# Side-chain substitutions in a minibinder against a four-helix bundle

## The starting design

The target is a four-helix bundle protein from Flavobacteriaceae.

Target sequence: MKNIKYDIEHRLIQFSIDIIKLCQKTNKNFASEHLIKQIIRPSTSSALNYGEAQSAESTRDFQHKMKICLKELRETSVNLKIQKVIQNISDTLALERLIKENNELIAIFVSSIRTSKSKNNKV

Starting binder sequence: MKPLSKEDIFEIQALRVQVAAIEDKLYDYAMSGDGPAGNLTDEQLKSLVEEEIRKQRRINRLLNQ

Modelled complex:
Amino acid sequence: MKNIKYDIEHRLIQFSIDIIKLCQKTNKNFASEHLIKQIIRPSTSSALNYGEAQSAESTRDFQHKMKICLKELRETSVNLKIQKVIQNISDTLALERLIKENNELIAIFVSSIRTSKSKNNKV
Amino acid sequence: MKPLSKEDIFEIQALRVQVAAIEDKLYDYAMSGDGPAGNLTDEQLKSLVEEEIRKQRRINRLLNQ
């Protein structure tokens, strides 16, 4: 059991679960149904692509998969911010916690991609 | 060109149906109006998410072989 694998992969899976649980606490109307439908796939897709990055065949493949994860996390972040603005979620503490976790995950992926580029760019 | 076998095409199609069914279950849970409903436990939610990831990974491997 390795801390690095459990830290990120487990965080992404748990993040997806927490998103789905937060959505159960939304006001149900046409706008919320659209936002909920649009957030489930990117939240699970980020965990998928992170797992595939761990098995990447090259540094370019790794960077590509990590950039997909980053894209999915940013899509999730936008969705949560929209749900915040329209006051779709009554549990505001849970919403703010997930926005913060989303931002922390984004920062991890930005840093990992930057580090990968530095190793490739060494003279 | 990377032609898929008929068996691979069938497996991908079946997996996509199964992934869609899992996403429908997750959506139905998210849309349930029962508040802290006990329809799915945290462990059941985790199992569904992990199952979707495994199936999508299998699809990706079939498409990239």

All structures are computed, and every effect on binding is judged from a predicted interface rather than measured.

The 65-residue binder lays two helices against the target. Helix 1 uses L26, Y27, Y29, A30 and M31 to cover a patch around target I20, Q24, I36 and I40. Helix 2 runs from target K21 and I17 past T44 and L48 to E52.

## Contacts along both helices

Step 1 combines Y27R, Y29T and L45Y. Binder Y27 lies against target I36, K37 and I40, Y29 against I20, K21 and Q24, and L45 against I17 and K21. Predicted binding goes down sharply. The model cannot place this variant reliably, perhaps because three packing residues change at once.

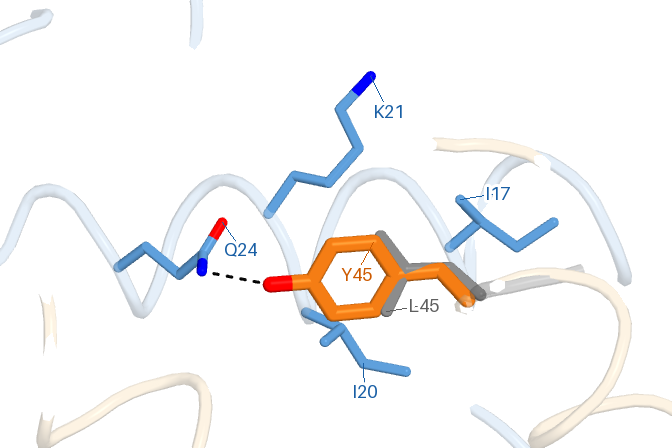
L45Y beside target I17, I20, K21 and Q24, with the old side chain gray, the new one orange and target residues blue. Throughout, dashed lines are the polar contacts of just the one model drawn; some don't hold up in repeat predictions, and the text doesn't count them.

Step 2 makes D42H, E50N, Q56E and N60G. Originally, D42 forms a salt bridge with target K21, E50 grazes I13, Q56 rests on L48, and N60 hydrogen-bonds to E52. The variant is predicted to bind worse. H42 only hydrogen-bonds to K21 and G60 loses steady contact, losses that may outweigh a new salt bridge from E56 to target R41.

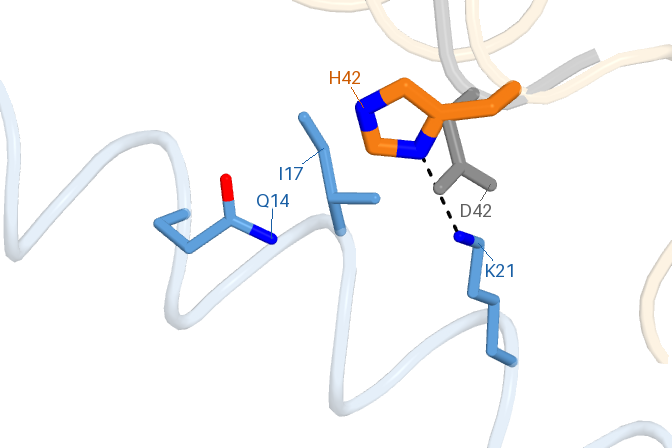
D42H with target Q14, I17 and K21.

Step 3 tests Y29F, at a ring that contacts target I20, K21 and Q24 and hydrogen-bonds to the last. Against the running best, it likely ties on predicted binding. F29 keeps the packing without the hydrogen bond, suggesting that the hydroxyl is dispensable. Y29 stays.

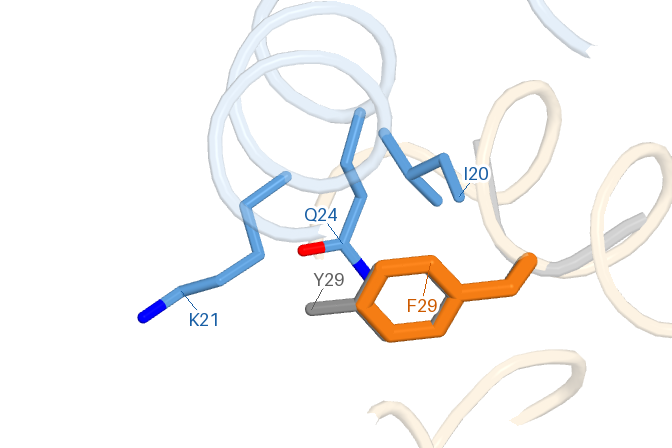
Y29F with target I20, K21 and Q24.

## Helix 2 and the surface around target T44

Step 4 introduces R57W, where the arginine only brushes target L48, G51 and E52. The substitution is predicted to weaken binding greatly. No reliable complex emerges, which the sparse original contacts do not explain.

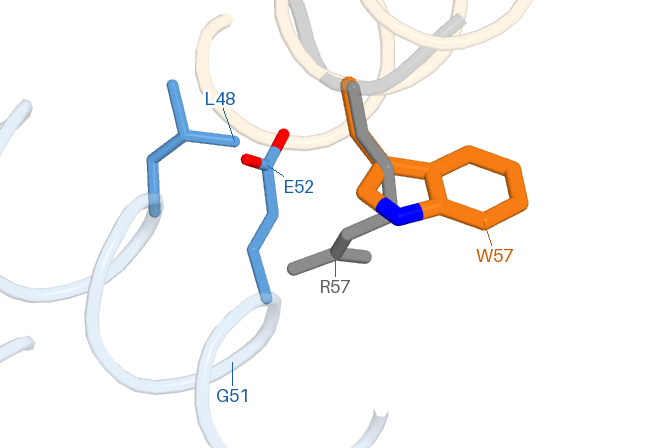
R57W with target L48, G51 and E52.

Step 5 makes Q56R, replacing a glutamine that rests on target L48. For this variant, predicted affinity improves, and it becomes the running best. R56 keeps L48, lies along target R41 and hydrogen-bonds to T44 and S45. Its reach and hydrogen-bond donors apparently outweigh the nearby positive charge of R41.

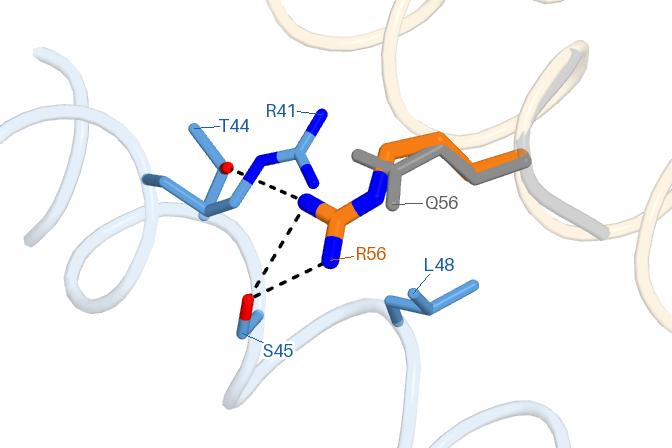
Q56R with target R41, T44, S45 and L48.

Step 6 tests V49N, at a valine now seated on target I17. Predicted binding goes down steeply. N49 hydrogen-bonds to target S16 instead, while binder E52 and I53 lose T44, and R57 loses a salt bridge to target E9. A polar amide seems poorly suited to this hydrophobic contact.

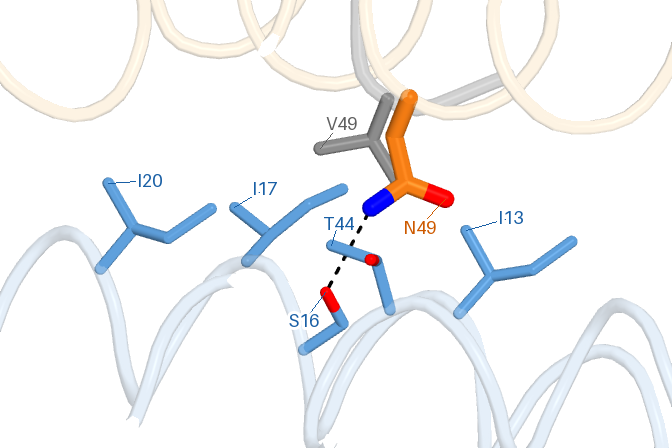
V49N with target I13, S16, I17, I20 and T44.

## Helix 1 and the patch around target I40

Step 7 combines Y27D, A30G and R56D. Y27 covers target I36, K37 and I40, A30 sits lightly near I20 and C23, and R56 contacts R41, T44, S45 and L48. The variant is expected to bind far worse. Its placement is uncertain; shortening side chains on both helices may remove too much contact.

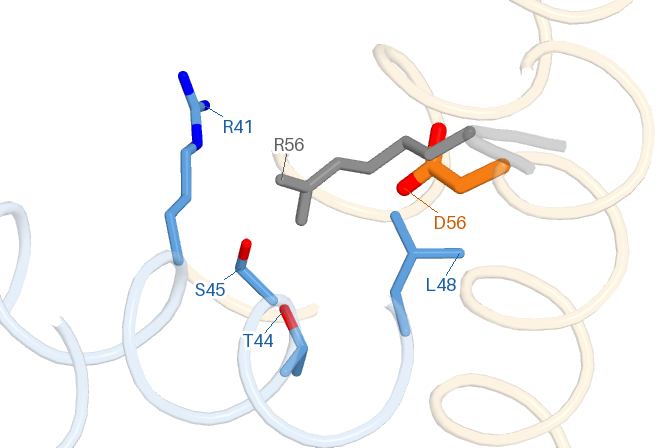
R56D with target R41, T44, S45 and L48.

Step 8 makes E23F, L26E and E52D. Binder E23 forms a salt bridge with target R41, L26 lies on I20 and I40, and binder E52 hydrogen-bonds to T44. Against the running best, the set likely wins on computed binding, and all three are carried forward. F23 settles on target K37 and I40, E26 retains both isoleucine contacts, and D52 makes only glancing contact. Added aromatic packing is a plausible cause, although no variant isolates it.

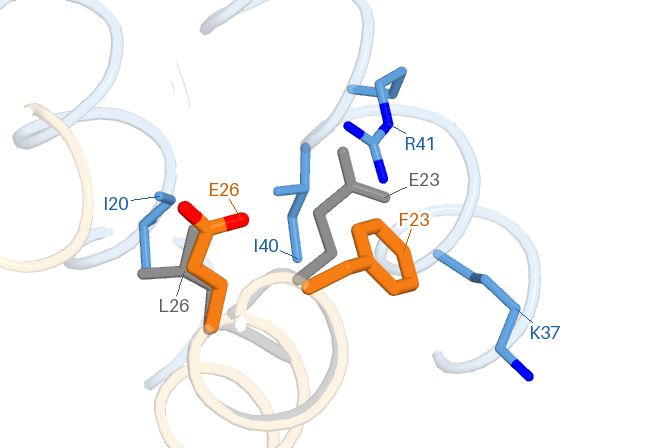
L26E and E23F with target I20, K37, I40 and R41.

Step 9 tests A30G alone, at a residue whose backbone hydrogen-bonds to that of target Q24. The substitution is expected to weaken binding. That bond survives, but binder Y27 loses target I40 and Y29 loses a hydrogen bond to Q24. Alanine favors helices more than glycine does and may hold these neighbors in position.

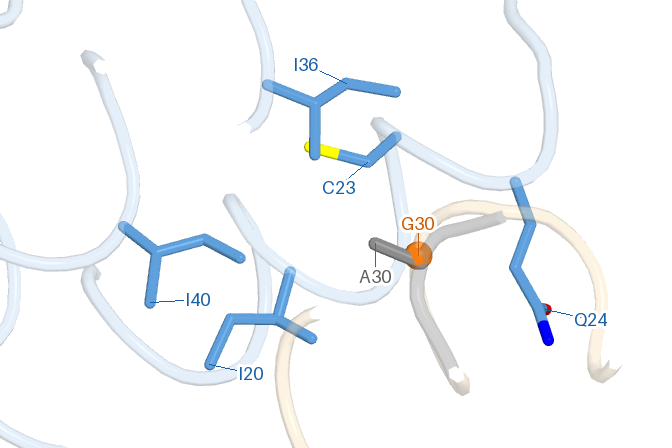
A30G with target I20, C23, Q24, I36 and I40.

Step 10 combines E26M, Y27F and A37G. E26 contacts target I20 and I40, Y27 covers I36, K37 and I40, and loop residue A37 has no steady partner. Predicted affinity holds steady, and the set is not kept. M26 and F27 preserve the packing, with F27 also reaching target E33, so the patch appears to accept either ring.

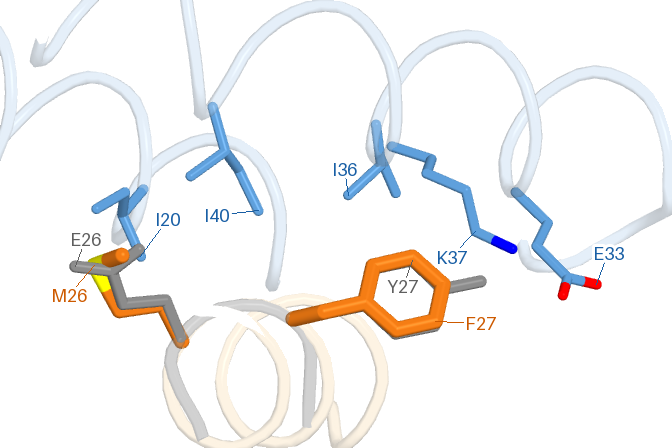
Y27F and E26M with target I20, E33, I36, K37 and I40.

## The connecting loop and its flanks

Step 11 makes K46R, where the lysine lies across target I17. Predicted binding stays put, so K46 remains. R46 keeps I17 and adds a hydrogen bond to target Q14, which may be too exposed to water to contribute much.

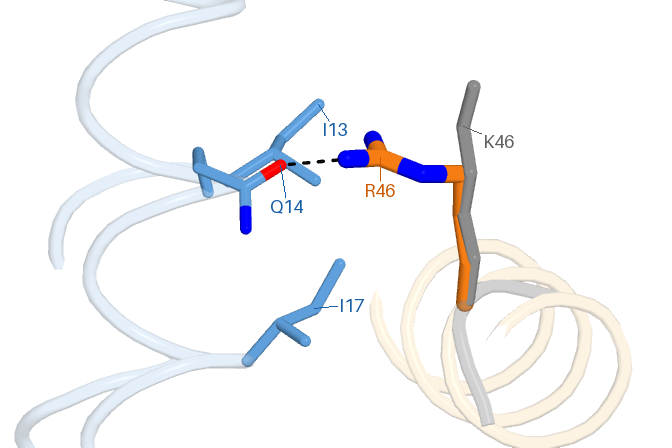
K46R with target I13, Q14 and I17.

Step 12 combines M31E, N39Y and L45I. M31 nestles against target K28, E33 and I36, N39 skims Q24, and L45 spans I17, I20 and K21. The variant is predicted to bind much worse. E31 gains a backbone hydrogen bond to K28 but brings negative charge near E33, Y39 finds no steady partner, and I45 retains only I20. Repulsion and lost packing may both contribute.

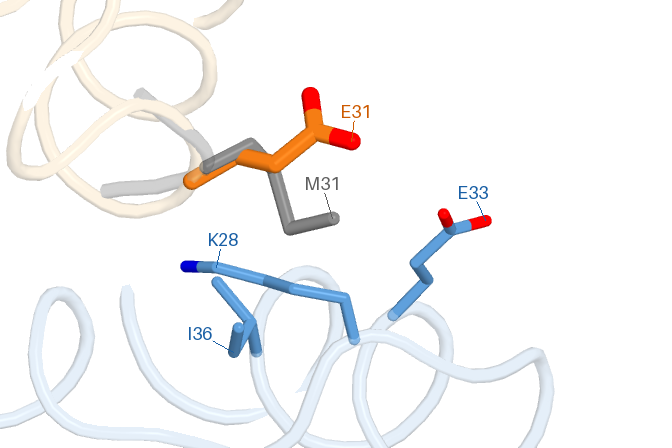
M31E with target K28, E33 and I36.

Step 13 makes Y27F, S32G, G38A and K46R. Y27 covers target I36, K37 and I40, S32 hydrogen-bonds to Q24, G38 lacks steady contact, and K46 lies on I17. Against the running best, the set likely wins on predicted binding, and all four are kept. F27 and R46 again reach target E33 and Q14. G32 gives up its hydrogen bond to Q24, while A38 forms one through the backbone. Because Y27F and K46R appeared in earlier ties, the loop changes may matter, but their contribution is not isolated.

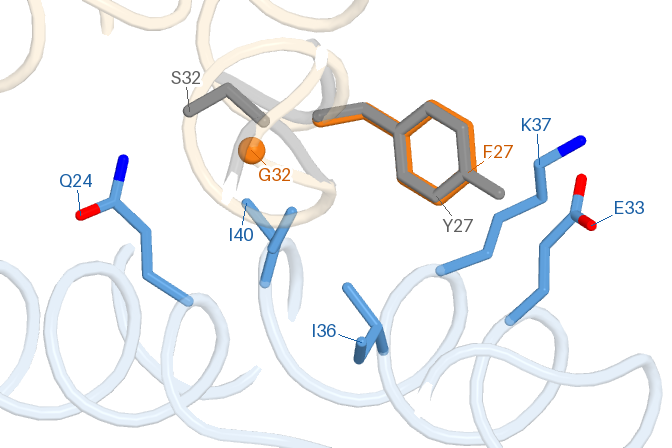
Y27F and S32G with target Q24, E33, I36, K37 and I40.

## The two helical faces

Step 14 combines F23E, A30W, E50W and D52L. F23 rests on target K37 and I40, A30 shares a backbone hydrogen bond with Q24, and E50 and D52 graze I13 and T44, respectively. The set is predicted to weaken binding severely. The model finds no dependable arrangement; crowding at position 30 and loss of the F23 ring are both possible causes.

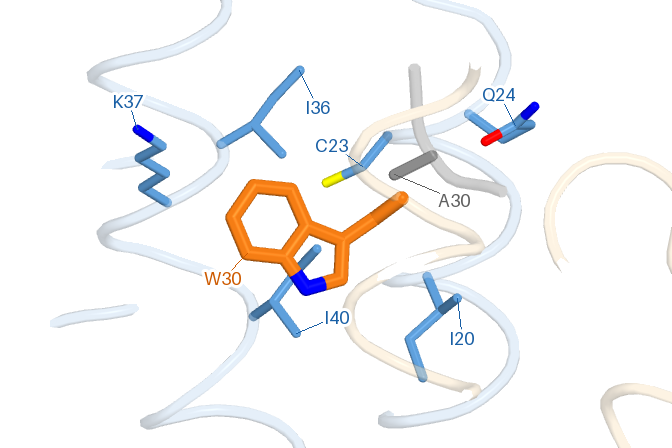
A30W with target I20, C23, Q24, I36, K37 and I40.

Step 15 makes E26M, E50L and I53L. E26 contacts target I20 and I40, E50 brushes I13, and I53 sits on L48. Predicted affinity holds steady, leaving the running best unchanged. M26 keeps its partners and both leucines meet target I13, but binder R57 loses hydrogen bonds to the backbone of target A47 and L48. These changes may cancel.

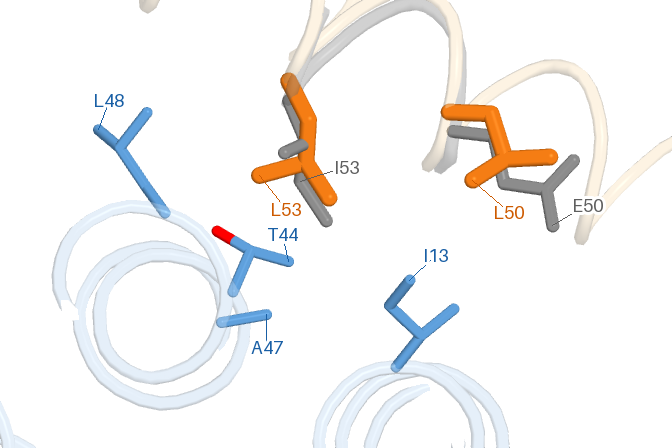
I53L and E50L with target I13, T44, A47 and L48.

Step 16 combines V19E, E26M, A30T and R56W. V19 skims target R41, E26 contacts I20 and I40, A30 bonds to the Q24 backbone, and R56 engages R41, T44, S45 and L48. Predicted binding goes down markedly. E19 gains a salt bridge to R41, but M26 keeps only I20 and W56 only L48. T30 presses against I20, C23 and I36, exchanging its Q24 bond for one to K28. Displacement of helix 1 and the lost R56 hydrogen bonds could each contribute.

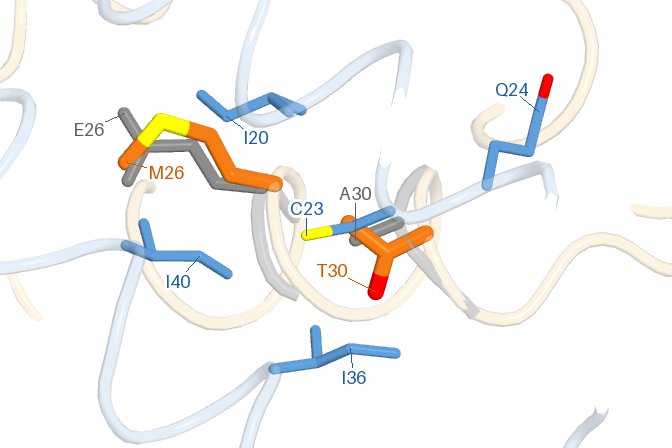
A30T and E26M with target I20, C23, Q24, I36 and I40.

## The final design and the target's preferences

The best design comes from step 13 and carries E23F, L26E, Y27F, S32G, G38A, K46R, E52D and Q56R. Its interface is modelled with confidence, and it is predicted to bind far better than the start.

Final binder sequence: MKPLSKEDIFEIQALRVQVAAIFDKEFDYAMGGDGPAANLTDEQLRSLVEEDIRKRRRINRLLNQ

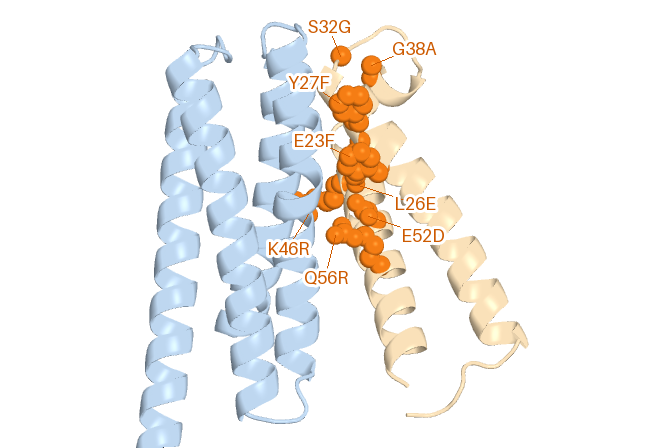
The final complex, with the target pale blue, the binder pale orange and side chains that differ from the start as orange spheres.

On helix 1, the predictions favor aromatic rings at binder positions 23, 27 and 29 over target I40, I36 and I20, with alanine at 30 and methionine at 31. Position 26 accommodates leucine, glutamate or methionine, and backbone hydrogen bonds engage target Q24.

On helix 2, they favor hydrophobic L45, V49 and I53 along target I17, I20 and L48, flanked by D42 and N60 facing target K21 and E52. Arginine suits position 56, reaching target T44 and S45, and position 57, reaching E9 and the backbone of A47 and L48.

The clearest substitutions to avoid are glycine at 30, asparagine at 49 and tryptophan at 57, each predicted to weaken binding on its own. Larger residues at 30, glutamate at 31, and acids or tryptophan at 56 are also suspect, though they appear only in combinations.